The target, N-(5'-phosphoribosyl)anthranilate isomerase from Alphaproteobacteria (possibly one domain of it): MSGQIWTMFAATSPFSPEIWLRDVFDSKAVTHGQVIRRKTRDIERYVGMQRFLDEVRQRGFQAVQNREQVIVFCNSAPIRRLV

The starting nanobody: EVQLVESGGGLVQPGGSLRLSCAASGFTDDFYIMSWVRQAPGKGLEWIGRIYPAGLTEYNPSLKSLVTISRDNSKNTLYLQMNSLRAEDTATYYCATEEFTDSGFTFAYWGQGTTVTVSS

Predicted structure:
């Protein structure tokens, strides 16, 4: 069983799912039309899958899920399954 | 395994500036969110701010004018620049990774901390 370190946290901080989302799609990989990968768990926890996929669709990108990760093709080219 | 090591702490005069570093290693990807947190003697933890993988930042509003967080992904290093330091900035400063949850953010990995003392 993998351990996650739990810490006490007493400070209040802003919670900004939209800033996380903007940071994802502002990356150089996205602006260069490349492929990015994010954990399904992180997407669900930070912004929710619906909002994330809305952003993908709005940009004209395509995404697939494989195991615990989502892969986004940051261009409009068709995806072709080779095997 | 993930390791975070802070450095750059020490004694500084009031009004001075200091830059702390956090060397990160053991990550399997580049998508981690990093934060700075401090704990003054006898006080609870105070969140300073966070930086996202592409460089966007969020700050504790009470500290926003005094600090700047940056990162150098080529070196896997996180920085905290502090200016106009005062005695109440005396604390142990930690870098950490964080995840957001339904009830707020949670710190997954912590450094050992570096101590800053602001005193004449």

The nanobody's CDR2 loop sits against a target helix carrying I19, W20 and D23. Beside it, a target loop presents S13, P14 and F15, while CDR3 reaches target F15 and Y46. Residues are numbered sequentially along each chain, not by an antibody scheme. Every verdict on binding is a prediction from a modeled interface, so neither structures nor outcomes are measured.

## Design 1: E58S

What does E58S do in CDR2?

Prediction: It is expected to hurt, so the starting design stays. Binder E58 rests against target I19, and with serine the complex cannot be modeled reliably. Serine may be too short to cover that hydrophobic side chain.

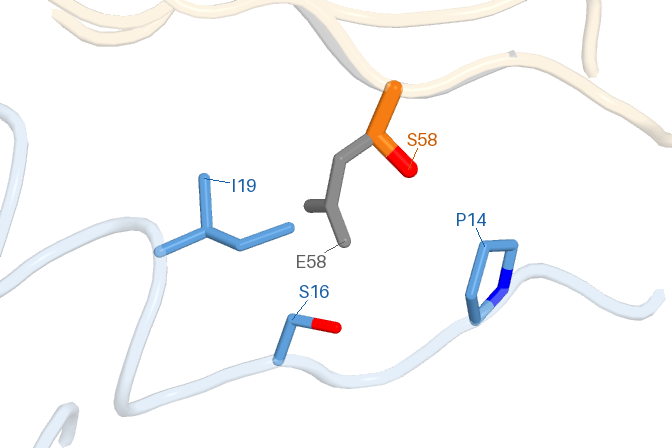
E58S laid onto the earlier pose near target P14, S16 and I19, with the old side chain gray, the new orange and the target blue. Dashes in these pictures mark polar contacts in a single prediction; the text goes by what most predictions agree on, which may be fewer bonds.

## Design 2: F100I/T106V

How does CDR3 take F100I/T106V?

Prediction: The pair is expected to help, making this the best design so far. Binder F100 lies against target F15 and Y46, whereas the smaller, branched isoleucine meets R45 and Y46. Binder position 106 trades a glancing contact with target W6 for equally faint ones with T7 and M8. Either mutation could be responsible.

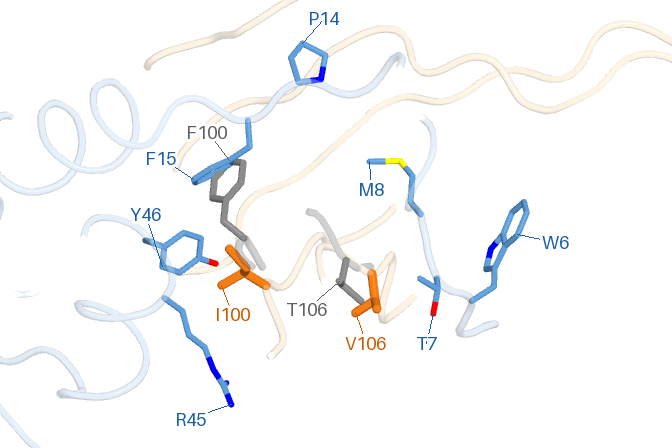
F100I/T106V among target W6, T7, M8, F15, R45 and Y46.

## Design 3: F105P

What happens when F105P puts proline in CDR3?

Prediction: It is predicted to stabilize the complex greatly and is carried forward. Proline keeps the phenylalanine's contact with target F15, and the nanobody shifts so that its I100 also reaches target F15 and D42. Proline restricts the backbone, which may hold the loop in a better-fitting shape.

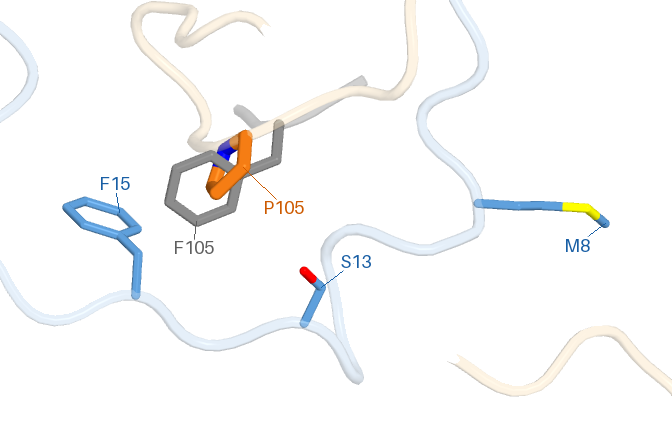
F105P beside target M8, S13 and F15.

## Design 4: A54Y/I100Y/Y109L

What comes of A54Y/I100Y/Y109L, spanning CDR2 and CDR3?

Prediction: Strong destabilization is expected, and the mutations are dropped. Beforehand, binder A54 sits against target D23 and S27, I100 nestles among target F15, D42, R45 and Y46, and binder Y109 has no lasting partner. No trustworthy arrangement emerges afterward, perhaps because one or both new tyrosines are too bulky.

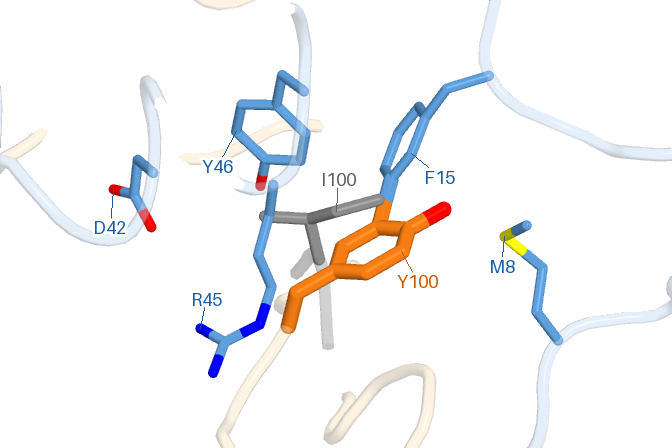
I100Y among target F15, D42, R45 and Y46.

## Design 5: T101F/D102Y

How do the CDR3 aromatics of T101F/D102Y fare?

Prediction: They are expected to hurt badly and are not kept. Binder F101 leans on target R45, which threonine only grazed, but Y102 loses the aspartate's salt bridge to it. The nanobody moves, gaining polar contacts elsewhere while its P105 leaves target F15. Packing may be a poor substitute for the charge pair.

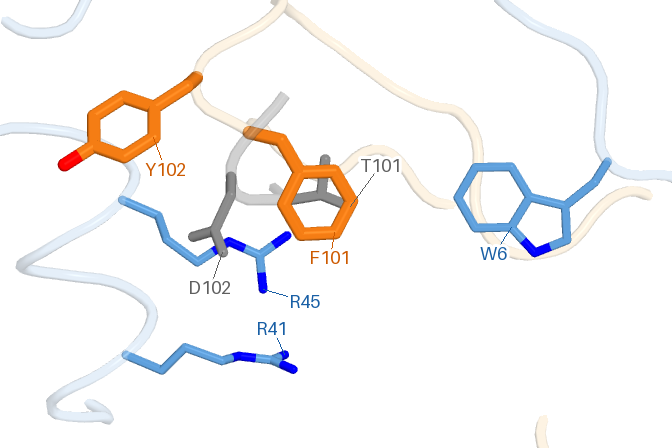
T101F/D102Y near target W6, R41 and R45.

## Design 6: T101E

What about adding a negative charge to CDR3 with T101E?

Prediction: This is predicted to destabilize the complex severely, so threonine stays. Where binder T101 only brushes target R45, glutamate forms salt bridges with both R41 and R45. Those contacts look favorable and do not explain the result.

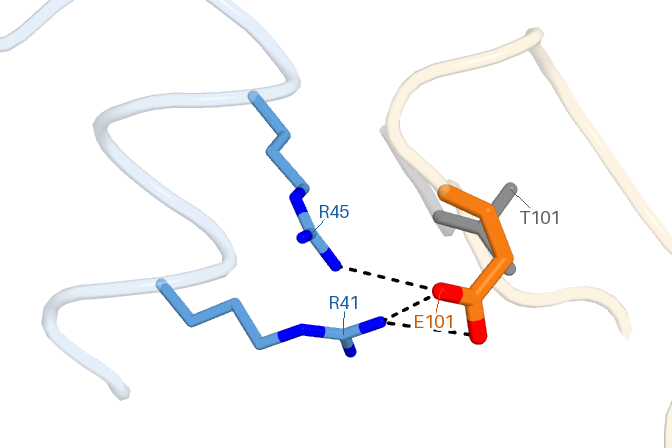
T101E with target R41 and R45.

## Design 7: R50W/D102K

What follows from R50W/D102K, in CDR2 and CDR3?

Prediction: The pair is expected to hurt greatly and is discarded. Binder R50 hydrogen-bonds to target S13 and the P14 backbone; tryptophan instead rests on S13 and F15 in a shifted pose. Binder K102 loses the salt bridge to target R45, whose positive charge may repel it. Either loss could matter.

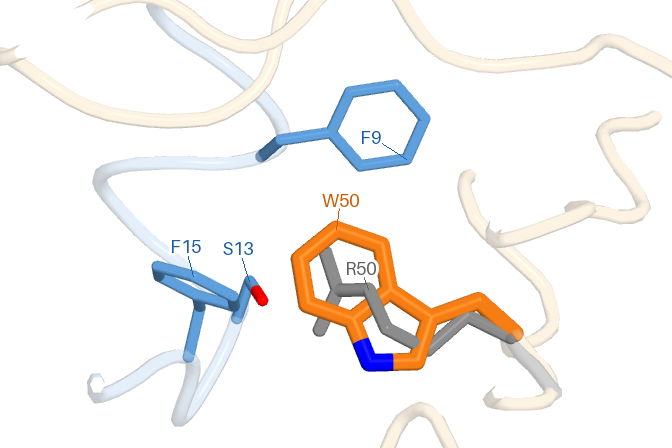
R50W near target F9, S13 and F15, with the old binder laid onto the new pose.

## Design 8: R50I/Y109Q

How does R50I/Y109Q compare with the best design so far?

Prediction: It is predicted to destabilize the complex and is set aside. Binder I50 touches target F15 but cannot make arginine's hydrogen bonds, and neither residue at CDR3 position 109 engages the target steadily. The nanobody also shifts, costing its I100 some contacts. The missing hydrogen bonds are a plausible cause, though not an isolated one.

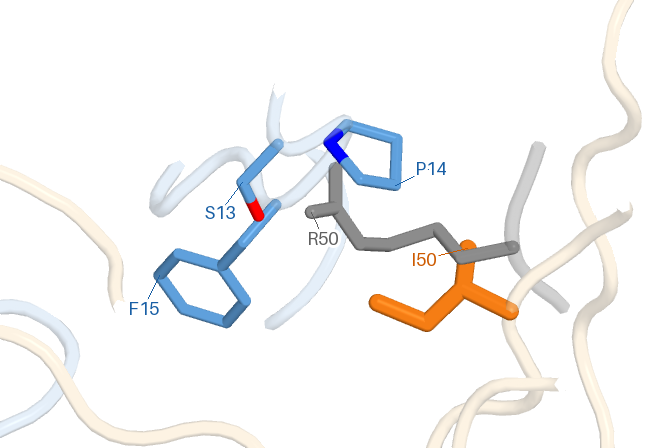
R50I beside target S13, P14 and F15.

## Design 9: F31Y/P53D/L56A

What does F31Y/P53D/L56A do across CDR1 and CDR2?

Prediction: Together they are expected to help, giving a new best design so far. Binder Y31 keeps the contact with target R38, adds W20 and V24, and hydrogen-bonds to D23, presumably through its new hydroxyl. Binder D53 makes a backbone hydrogen bond to target D23, which proline, lacking an amide hydrogen, cannot donate. Binder A56 keeps its own backbone bond to D23 but gives up target I19 and R22. As the pose shifts, binder D29 also pairs with target K39. No single mutation can claim the gain.

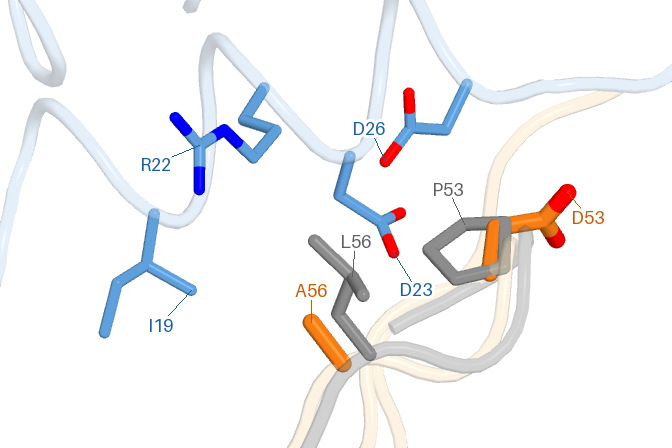
P53D/L56A near target I19, R22, D23 and D26.

## Design 10: Y52P/Y109F

Where does Y52P/Y109F lead?

Prediction: A large loss of stability is predicted, and both tyrosines stay. In CDR2, Y52 covers target I19, W20 and D23, while binder Y109 merely skims target Q4. The mutant cannot be placed with confidence, and losing the ring at 52 seems the likelier reason.

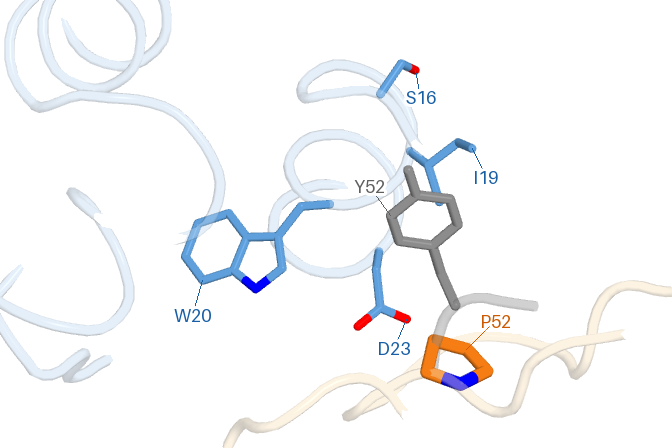
Y52P near target S16, I19, W20 and D23.

## Design 11: E99D

What is the effect of shortening a CDR3 acid with E99D?

Prediction: Stability is expected to be about the same, and E99 is retained. Neither side chain holds a contact with the target, and the charge is unchanged.

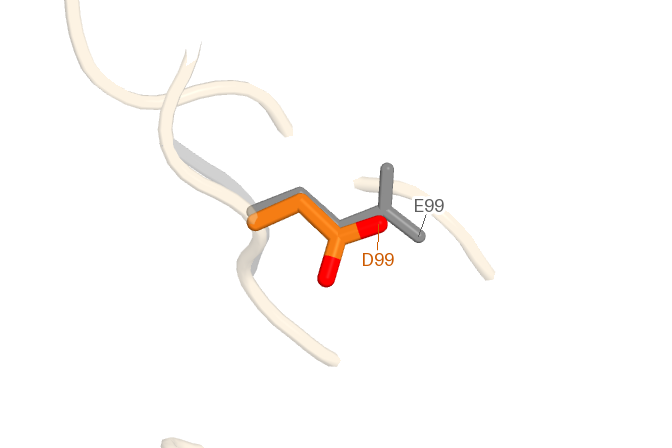
E99D, with no target residue close enough to draw.

## Design 12: T101S

What if T101S removes a methyl group from CDR3?

Prediction: Little change is expected, so threonine remains. Serine grazes target R45 just as threonine does. Elsewhere, binder L45 gains contact with target F9, and binder D29 loses its salt bridge to target K39.

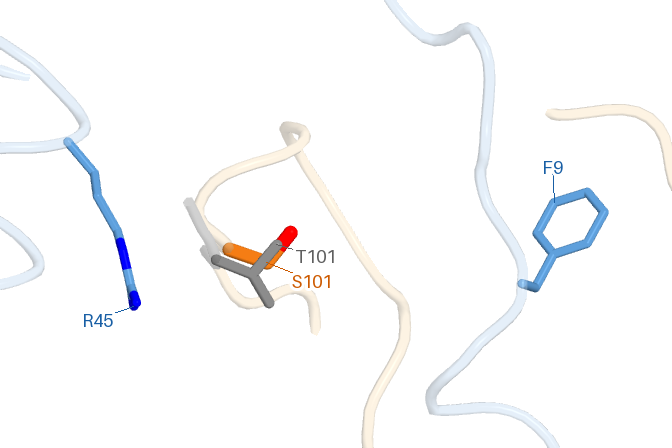
T101S with target F9 and R45.

## Design 13: V106T

What does V106T, restoring the original CDR3 residue, do?

Prediction: It is predicted to be roughly neutral, and valine is kept. Binder V106 rests on target T7, while threonine finds no regular partner. This hints that F100I drove the gain in design 2, although the surroundings have since changed.

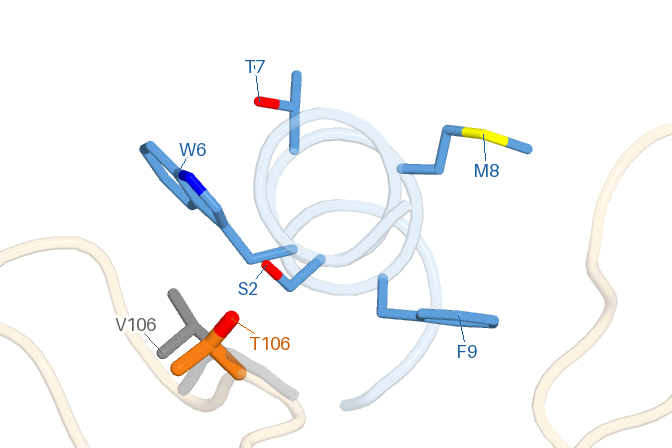
V106T near target W6, T7, M8 and F9.

## Design 14: Y52H/P105N

How does the complex respond to Y52H/P105N?

Prediction: The pair is expected to hurt and is not adopted. Binder H52 still meets target I19, W20 and D23, but N105 replaces proline's packing against target F15 with faint contacts along that loop. Binder Y31 also switches its hydrogen bond from target D23 to D42. A smaller ring, a looser CDR3 or both could be responsible.

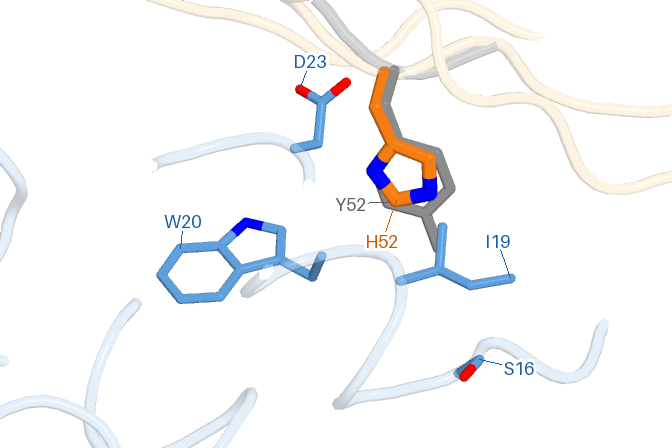
Y52H beside target S16, I19, W20 and D23.

## Design 15: Y52N

What does Y52N do on its own?

Prediction: It is predicted to destabilize the complex sharply, so tyrosine stays. Without the ring against target I19, W20 and D23, no reliable binding pose appears. A small polar amide probably cannot cover this largely hydrophobic patch.

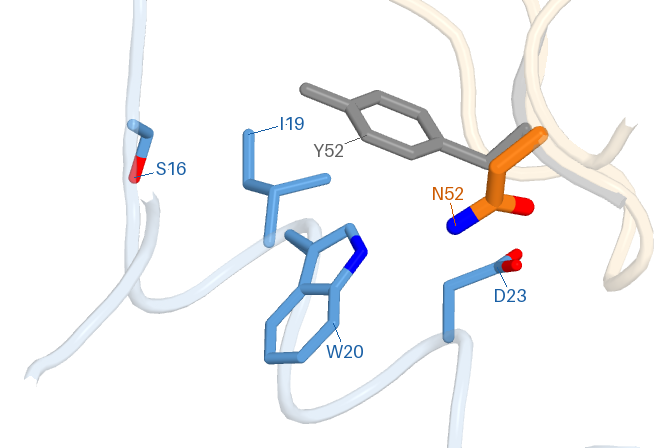
Y52N laid onto the earlier pose, near target I19, W20 and D23.

## Design 16: Y52S/F107L

And what of Y52S/F107L?

Prediction: This is expected to hurt severely and is left behind. Serine removes the ring that lies on the target helix, while leucine replaces a CDR3 phenylalanine only lightly touching target I5, W6 and T7. The nanobody's placement becomes uncertain, and given Y52N, the change at 52 may be enough to explain it.

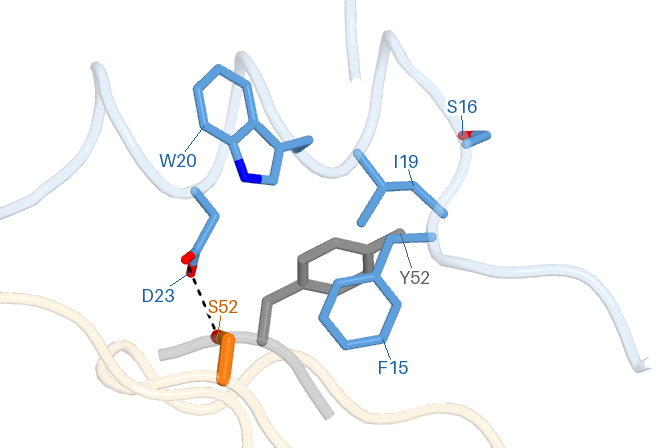
Y52S near target F15, I19, W20 and D23.

## Design 17: D53R

What happens when D53R reverses a CDR2 charge?

Prediction: Substantial destabilization is predicted, and aspartate is kept. Both residues make the backbone hydrogen bond to target D23, so the contacts offer no explanation.

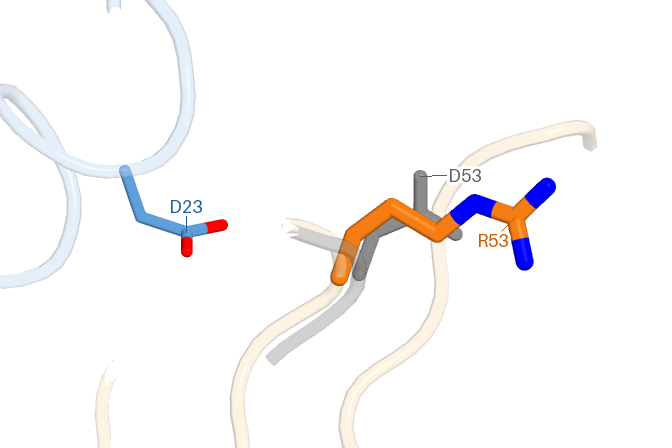
D53R beside target D23.

## Design 18: V106I

How does CDR3 handle the larger side chain of V106I?

Prediction: It is expected neither to help nor to hurt much, and valine remains. Isoleucine lies against target W6 instead of T7, apparently an even trade.

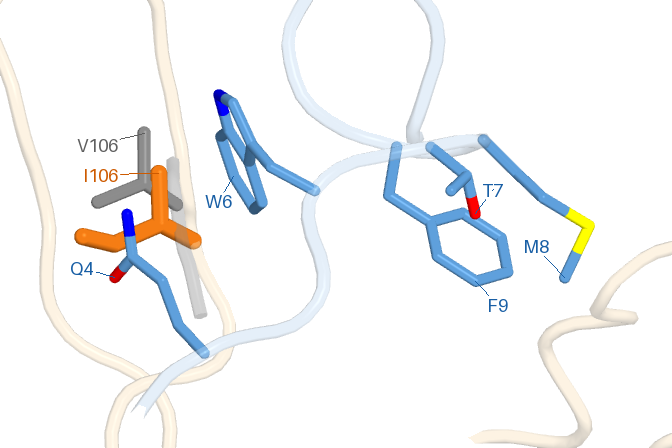
V106I near target W6, T7, M8 and F9.

## What this target wants

The best design overall carries F31Y/P53D/L56A/F100I/F105P/T106V. It is predicted to form a far more stable complex than the starting nanobody, with moderate confidence in the modeled interface.

Its sequence: EVQLVESGGGLVQPGGSLRLSCAASGFTDDYYIMSWVRQAPGKGLEWIGRIYDAGATEYNPSLKSLVTISRDNSKNTLYLQMNSLRAEDTATYYCATEEITDSGPVFAYWGQGTTVTVSS

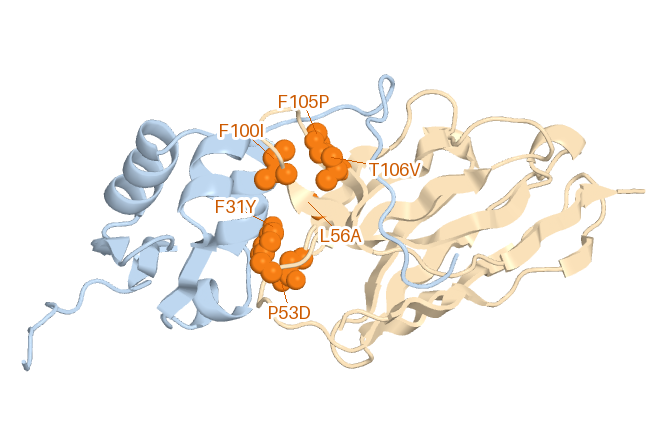
The final complex, with the target pale blue, the binder pale orange and the mutated side chains as orange spheres.

At the target helix, the predictions favor tyrosine at binder position 52 over target I19 and W20, with binder E58 alongside. Target D23 is a hydrogen-bonding hub, served by the backbone of binder residues 53 to 56 and by Y31. Around target F15 and Y46, the favored CDR3 has a compact hydrophobic I100 and a rigid P105. The predictions also favor keeping binder R50 for hydrogen bonds to the target loop and an acidic D102 facing target R41 and R45, although neither is mutated alone.

The changes to avoid, by these predictions, are losing the ring at binder position 52, serine at 58, arginine at 53 and glutamate at 101, where a small threonine or serine fares better despite making no salt bridges. Positions 99 and 106 appear to tolerate conservative swaps.